# Side-chain edits in a minibinder against a DUF3291 protein

The site on this bacterial DUF3291 domain-containing protein posed a mixed chemical problem. Nonpolar side chains from helix and strand lay alongside positively charged arginines, so a binder had to cover a greasy surface while accommodating groups that are costly to remove from water.

Target sequence: MPLVSITRLRLRSWGYLPAFIAAAVWSVLQARRARGNLAVGVSREAGNVFWTRSIWTDESAMRSFRDSGAHRAAMPKLLDWCDEASVVHWTQESAQPPTWKEAHLRMQRDGRPSRVKHPSEAHRRFECQKQGCKSPHPAAAQRPSPSRGG

The starting design was a 66-residue minibinder that met this site with its third helix.

Starting sequence: MSLEEILEEAEEYAKKGAPLARKEYDKIRALIDAGDLDAAEDAGVVWQLLGKFQYEMYQDIKKELQ

The two are predicted to dock like this:
Amino acid sequence: MPLVSITRLRLRSWGYLPAFIAAAVWSVLQARRARGNLAVGVSREAGNVFWTRSIWTDESAMRSFRDSGAHRAAMPKLLDWCDEASVVHWTQESAQPPTWKEAHLRMQRDGRPSRVKHPSEAHRRFECQKQGCKSPHPAAAQRPSPSRGG
Amino acid sequence: MSLEEILEEAEEYAKKGAPLARKEYDKIRALIDAGDLDAAEDAGVVWQLLGKFQYEMYQDIKKELQ
Repeated sequence: MPLVSITRLRLRSWGYLPAFIAAAVWSVLQARRARGNLAVGVSREAGNVFWTRSIWTDESAMRSFRDSGAHRAAMPKLLDWCDEASVVHWTQESAQPPTWKEAHLRMQRDGRPSRVKHPSEAHRRFECQKQGCKSPHPAAAQRPSPSRGG
Repeated sequence: MSLEEILEEAEEYAKKGAPLARKEYDKIRALIDAGDLDAAEDAGVVWQLLGKFQYEMYQDIKKELQ
């Protein structure tokens, strides 16, 4: 069954936009060429919020894209540039991309935070709701990537 | 978004003065005319990221400075 992957990122400063756009171009082009990709779409909200919507033949195809190439290389930078990052995934019978309205609702309902280096206050609360609140410490800085569902 | 919708959007933004919109419109059009629809779709996404989003950011910055 097709897998839908939705990502929401908010840049913590306008100054990161050129570098973010460059990384996004390469990541999206990688996704479009990746085995099992059925569609890729991008959207921007007012301010510094960017959405990515991708459709894959299966979860394995999505994970292979995410963990390699330009996207893998960009991940540490994205976690530094952004003060909010979240993902949601689901399977559906249709390969037709969800509307952005549906994507936003699914993120609000089922989204999971990615750890960012400089979280906004809202993002910290979101992390606490899903993972519990803890003071930063060296082990937390070395935690595995949240690339597997959030 | 279809290639036709992407072209219409790029042309609309070019008329608004977005810096890369005309260049990306021409590129997408040429690729469609050559029958290379995969490359045209790639160019469409590049247009959104490099042209559309940067123009929108520029507009947001102008608004904040006023």

All structures were generated by modelling, and their effects on binding were predicted rather than measured. Each design below carried a single edit to the binder and was compared with the working design, the best-ranked sequence up to that point.

## 1. Glu56→Tyr

For the binder in complex with the target, Glu56→Tyr was predicted to be a strongly affinity-reducing change. Binder Glu56, on helix 3, had rested against target Arg44 and formed a salt bridge with it. With tyrosine there, the complex could not be modelled reliably. Loss of the negative charge was a plausible cause, though the bulky ring may have contributed. The starting sequence remained the working design.

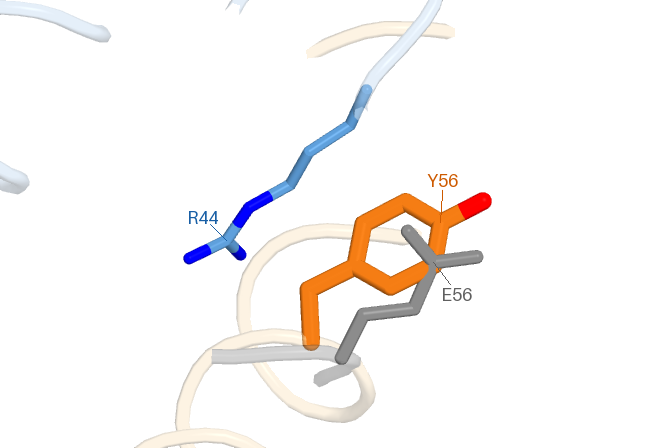
Binder Glu56→Tyr beside target Arg44, with the old side chain in gray, the new one in orange and the target in blue. Only one of the repeated predictions is pictured each time, with dashes for its possible hydrogen bonds; a bond that most other predictions lack is treated as absent in the text.

## 2. Phe53→Leu

Where Phe53→Leu was made, the binder's predicted affinity slipped. From helix 3, the phenylalanine had lain across target strand residues Val42, Ser43, Arg44 and Phe50. Leucine reached only Arg44 and Phe50, and packing was also lost between binder Gln48 and target Val42 and between binder Glu56 and target Arg44. A flat ring probably suited this surface better than a smaller, branched group. The edit was dropped.

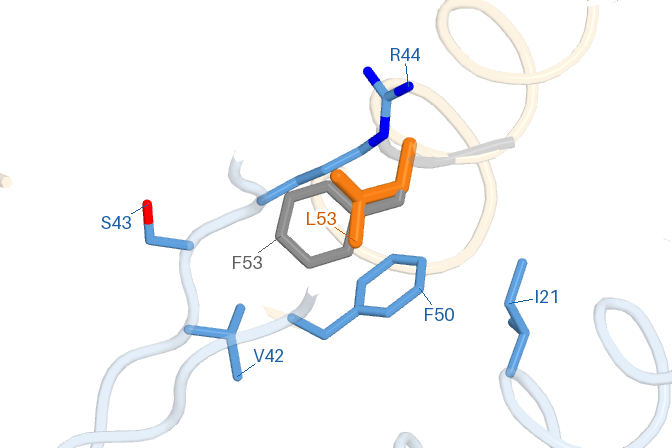
Binder Phe53→Leu with target Ile21, Val42, Ser43, Arg44 and Phe50.

## 3. Met57→Ala

The Met57→Ala variant's computed affinity for the target, compared with that of the working design, was higher. Methionine, on helix 3, had leaned on target Trp14 and Leu17, whereas alanine only grazed target Leu17 and Arg44. The reduced contact did not itself explain the gain. Alanine favors helices and has no flexible side chain to immobilize on binding, either of which may have helped. The edit entered the working design.

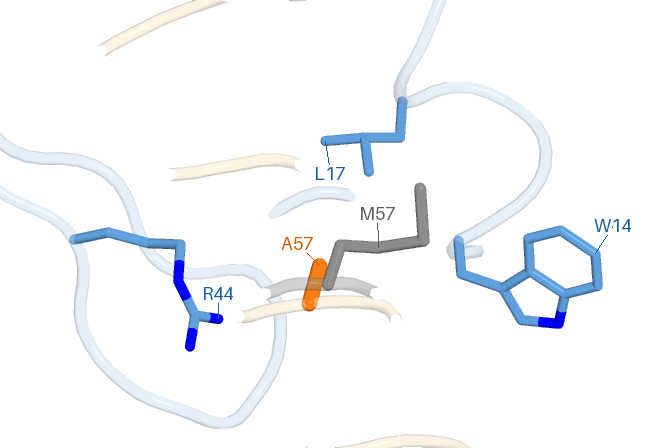
Binder Met57→Ala with target Trp14, Leu17 and Arg44.

## 4. Phe53→Leu with Ala57

Phe53→Leu, when compared with the new working design, produced looser predicted binding. Of the ring's target partners, Val42, Ser43, Arg44 and Phe50, leucine kept only Val42. Binder Val45 and Ala57 gained packing against target Leu29 and Arg44, respectively. However, binder Asp38 lost its backbone hydrogen bond to target Arg32, and binder Gln48 and Leu50 parted from target Val42 and Val25. Shortening the nearby side chain at position 57 had apparently not made the ring dispensable, and Phe53 stayed.

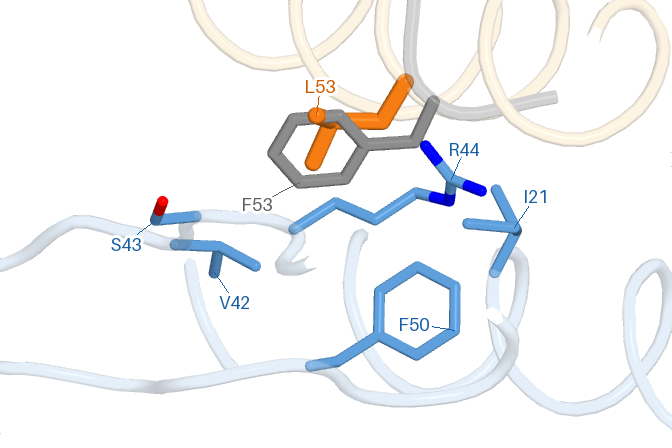
Phe53→Leu in the Ala57 binder, with target Ile21, Val42, Ser43, Arg44 and Phe50.

## 5. Glu56→Arg

In the modelled complex, Glu56→Arg was a sharply affinity-reducing edit. The salt bridge to target Arg44 gave way to a positive charge placed close to that same arginine. Elsewhere, binder Val45 picked up target Leu29, and the backbone hydrogen bond from binder Asp38 to target Arg32 disappeared. Repulsion probably added to the penalty, but uncharged tyrosine had also fared badly, which pointed to the missing carboxylate as the shared cause. Glu56 was retained.

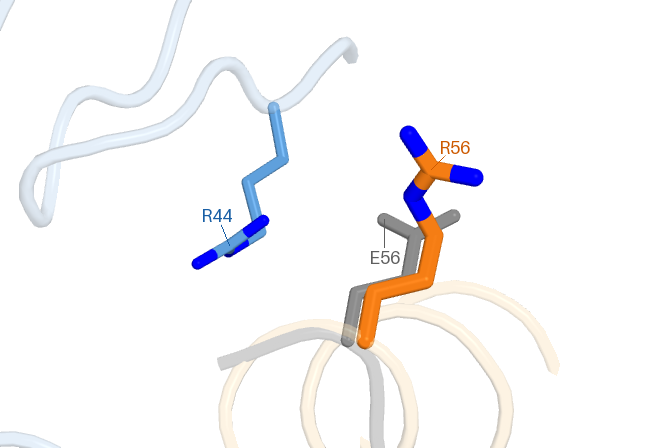
Binder Glu56→Arg beside target Arg44.

## 6. Tyr58→Val

With Tyr58→Val in place, predicted affinity was essentially preserved. This helix 3 tyrosine had only brushed target Leu17 and Pro18, and valine made no lasting contact with the target. The ring seemed to contribute little from the rim of the interface. Since the edit offered no clear advantage, it was not carried forward.

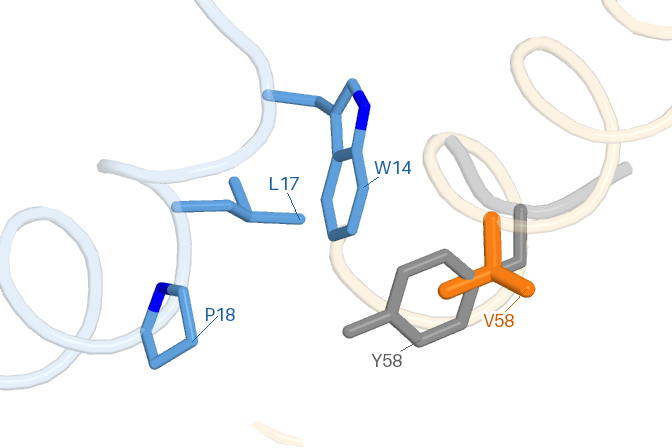
Binder Tyr58→Val with target Trp14, Leu17 and Pro18.

## 7. Asp42→Trp

The Asp42→Trp variant's expected affinity was far lower than that of the working design. Binder Asp42, on helix 3, had sat against target Leu29 while forming salt bridges with target Arg32 and Arg33. The variant yielded no trustworthy bound arrangement. A large, neutral indole could not replace those charge pairs and may also have been too big for the space. The edit was rejected.

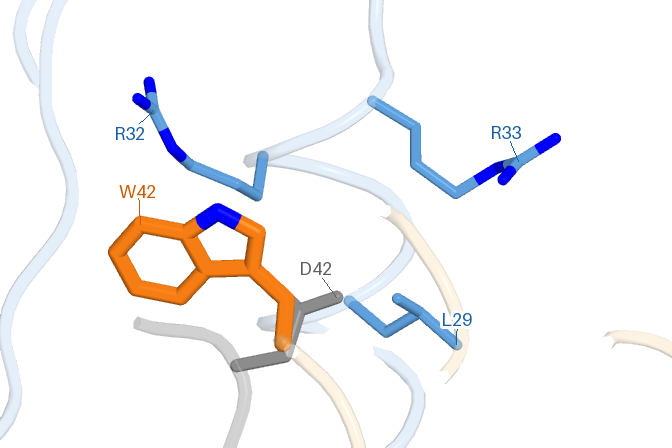
Binder Asp42→Trp with target Leu29, Arg32 and Arg33.

## 8. Tyr58→Phe

Tyr58→Phe in the binder produced roughly equivalent predicted binding. The edit removed only the hydroxyl group, and the glancing approach to target Leu17 and Pro18 gave way to no persistent contact. Together with the valine result, this suggested that neither the hydroxyl nor the ring mattered much here. The working design kept Tyr58.

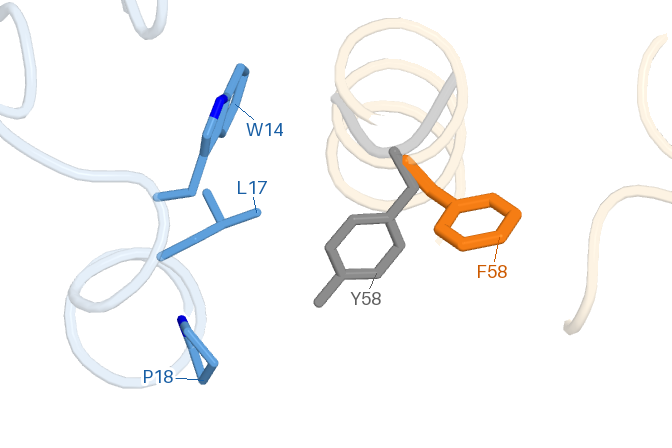
Binder Tyr58→Phe with target Trp14, Leu17 and Pro18.

## 9. Asp60→Phe

For the bound complex, Asp60→Phe was computed to be a heavily affinity-reducing change. Binder Asp60, one helical turn beyond Glu56, had made its own salt bridge with target Arg44. The phenylalanine variant could not be placed on the target with confidence. Arg44 appeared to favor having both acidic partners, although this edit could not separate lost charge from added bulk. Asp60 was kept.

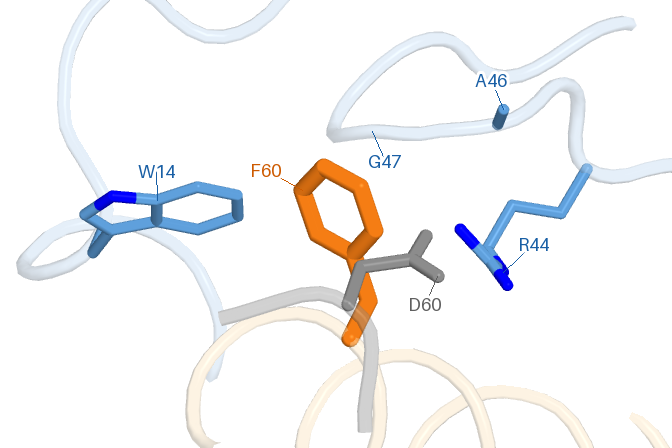
Binder Asp60→Phe with target Trp14, Arg44, Ala46 and Gly47.

## 10. Glu41→Pro

Where Glu41→Pro was made, predicted affinity fell steeply. The glutamate, early in helix 3, had formed a salt bridge with target Arg32, and no dependable complex emerged for the variant. Proline removes the charge and also lacks the amide hydrogen used in helical hydrogen bonding. The penalty could therefore have reflected a distorted helix, the lost bridge or both. The edit was discarded.

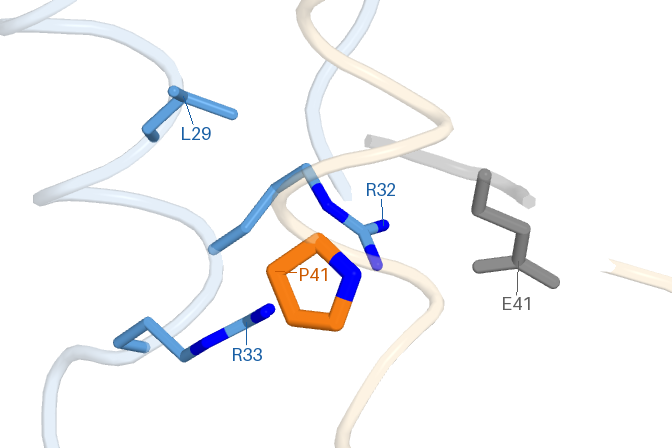
Binder Glu41→Pro laid onto the earlier design's pose, with target Leu29, Arg32 and Arg33.

## 11. Phe53→Ile

Compared with the working design, the Phe53→Ile variant had lower modelled affinity. Isoleucine still met target Val42, Arg44 and Phe50 but no longer reached Ser43. Binder Val45 gained target Leu29, while binder Gln48 and Leu50 lost target Val42 and Val25, and binder Asp38 lost its backbone hydrogen bond to target Arg32. As with leucine, nonpolar character alone seemed insufficient to reproduce the ring's fit. Phe53 remained.

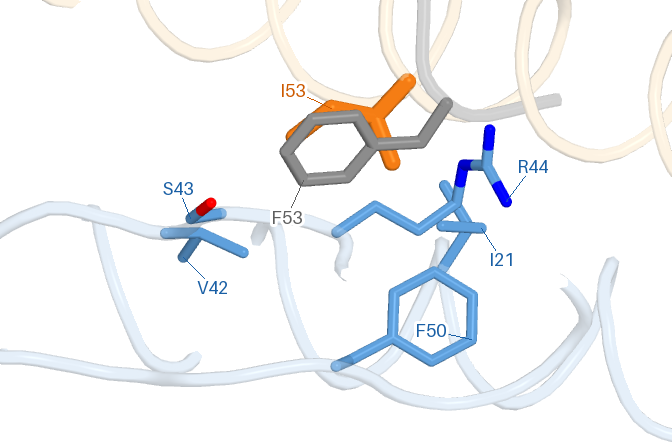
Binder Phe53→Ile with target Ile21, Val42, Ser43, Arg44 and Phe50.

## 12. Val45→Leu

Val45→Leu, set against the working design, produced tighter predicted binding. Valine, on helix 3, had contacted only target Val28. Leucine kept that contact and extended to target Arg32, Val40 and Val42, while binder Asp38 gained a salt bridge with Arg32. The longer side chain probably filled space between the target's helix and strand, and leucine's greater helix preference may also have helped. The edit joined Ala57 in the working design.

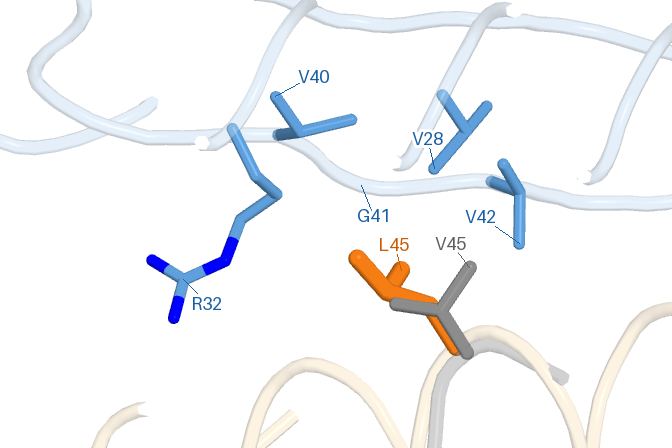
Binder Val45→Leu with target Val28, Arg32, Val40, Gly41 and Val42.

## 13. Arg29→Lys

For the binder on its target, Arg29→Lys was predicted to be an approximately affinity-neutral change. Binder position 29 lay on helix 2, and neither side chain engaged the target consistently. Exchanging one positive residue for another away from the interface presumably altered little. The working design was unchanged.

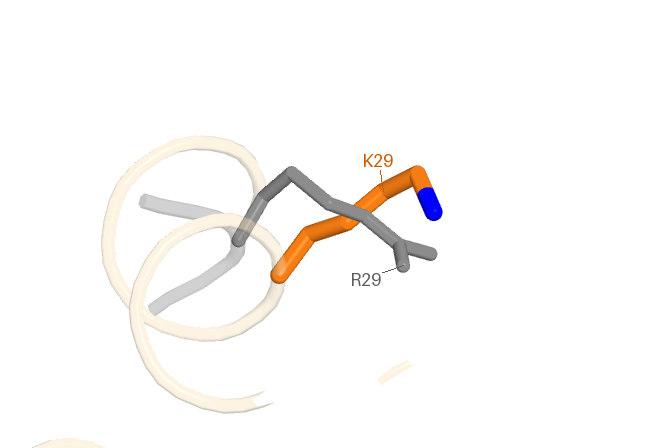
Binder Arg29→Lys, with no target residue close enough to be drawn.

## 14. Asp42→Pro

Once Asp42→Pro was introduced, computed affinity dropped sharply. The aspartate's packing against target Leu29 and its salt bridges to target Arg32 and Arg33 had no counterpart to inspect, because the variant's placement was too uncertain. Proline may have disturbed helix 3. However, the similarly poor result with tryptophan was consistent with a need for the acid itself. The edit was not adopted.

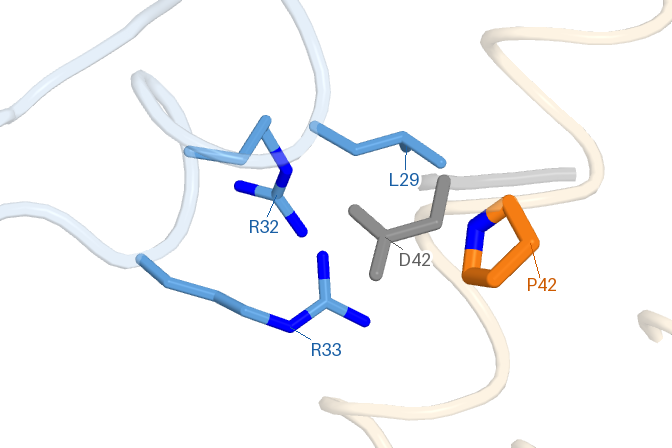
Binder Asp42→Pro laid onto the earlier design's pose, with target Leu29, Arg32 and Arg33.

## 15. Glu24→Phe

The Glu24→Phe variant's predicted affinity was higher than that of the working design. Neither glutamate nor phenylalanine at this helix 2 position held a stable contact with the target, so the contacts did not explain the result. An indirect effect on the binder's fold or overall charge was possible but untested. The edit was carried forward with Leu45 and Ala57.

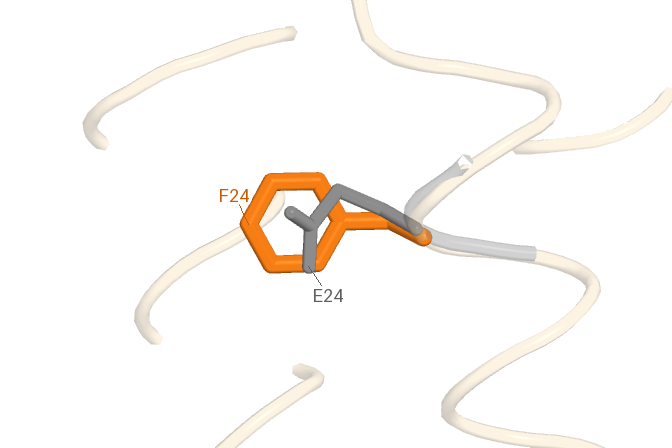
Binder Glu24→Phe, with no target residue near enough to appear.

## 16. Leu49→Val

Leu49→Val produced modelled binding about equal to that of the working design. Leucine, in the middle of helix 3, had nestled among target Ile21, Ala24, Val25, Val28 and Val42, and valine retained all but Val28. Binder Leu50 lost target Ile21 and Val25, while binder Val46 gained Val25. The nonpolar patch seemed able to accommodate the shorter side chain by redistributing its packing. Leu49 stayed in place.

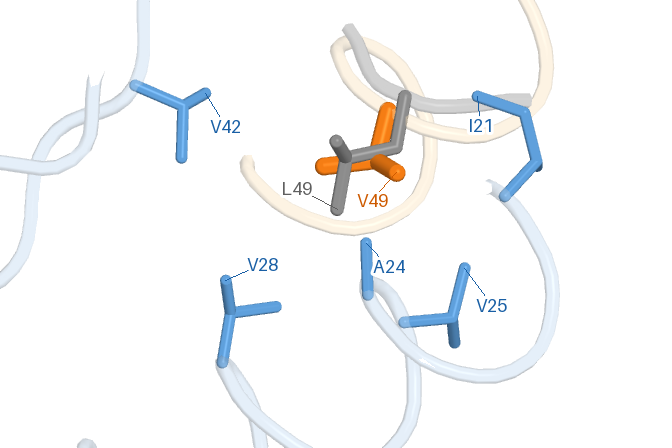
Binder Leu49→Val with target Ile21, Ala24, Val25, Val28 and Val42.

## 17. Lys16→Gln

In the computed complex, Lys16→Gln was close to affinity-neutral. This helix 1 position had no sustained contact with the target before or after the edit. Removing a positive charge there brought no evident benefit, probably because it lay too far from the arginines of the target site. The edit was left out.

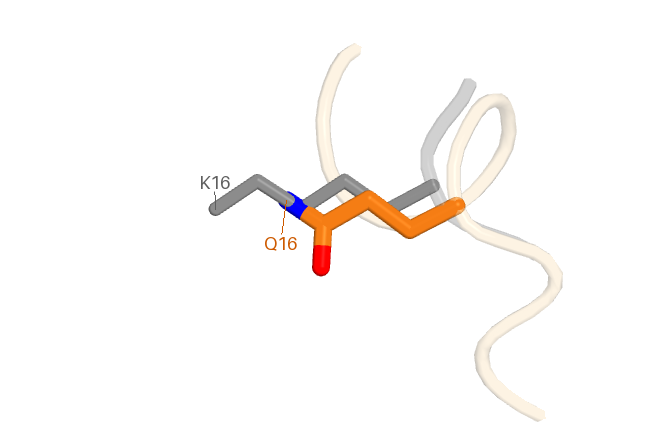
Binder Lys16→Gln, with no target residue within drawing range.

## 18. Phe53→Leu with Phe24, Leu45 and Ala57

Where Phe53→Leu was made in this background, predicted affinity again declined. This time leucine reached the same target residues as the ring: Val42, Ser43, Arg44 and Phe50. Binder Ala57 gained packing with target Leu17 and Arg44, and binder Glu64 formed a hydrogen bond to target Trp14, but binder Leu45 and Gln48 both lost target Val42. The Gln48 contact had vanished with every replacement of Phe53, suggesting that the ring helped seat the surrounding helix. The edit was dropped.

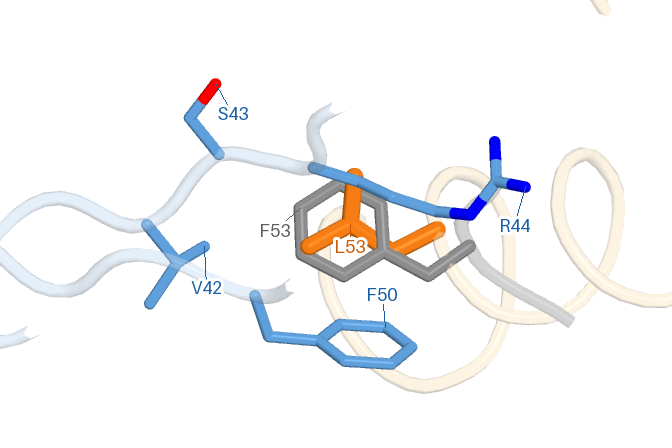
Binder Phe53→Leu with target Val42, Ser43, Arg44 and Phe50.

## The final design

The best design overall combined Met57→Ala, Val45→Leu and Glu24→Phe. Its predicted binding was far better than that of the start, and its interface was modelled with confidence.

Final sequence: MSLEEILEEAEEYAKKGAPLARKFYDKIRALIDAGDLDAAEDAGLVWQLLGKFQYEAYQDIKKELQ

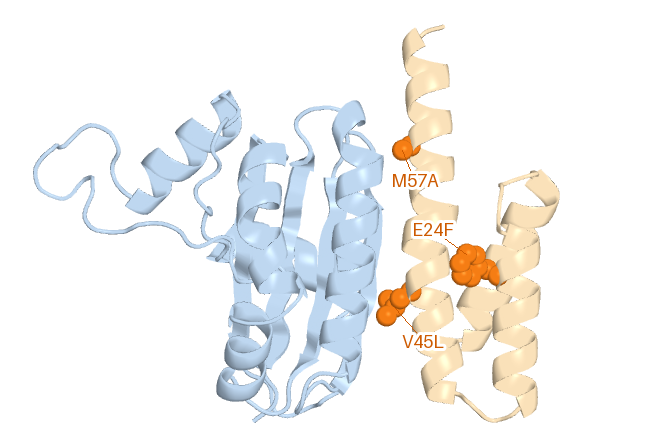
The whole final complex, with the target in pale blue, the binder in pale orange and the edited side chains Phe24, Leu45 and Ala57 as orange spheres.

## What this target wanted from a binder

The predictions favored a helix with a nonpolar middle and acidic residues toward each end. Binder Asp38, Glu41 and Asp42 paired with target Arg32, and Asp42 also with Arg33, while binder Glu56 and Asp60 paired with target Arg44.

Between these charged groups, shape appeared to matter. Binder position 45 did better with leucine, which spanned target Val28, Val40 and Val42, and position 53 did better with an aromatic ring against the target's strands. Binder position 49 accepted leucine or valine against target Ile21, Ala24 and Val25, and position 57 favored alanine over methionine. The edits tried at binder positions 16, 29 and 58 made little difference, whereas Phe24 was favored for reasons the interface did not reveal.

The predictions argued against trading binder Phe53 for a branched aliphatic residue, even one that reached the same neighbors. They argued most strongly against replacing the acids facing the target's arginines with an aromatic ring, a positive charge or a proline.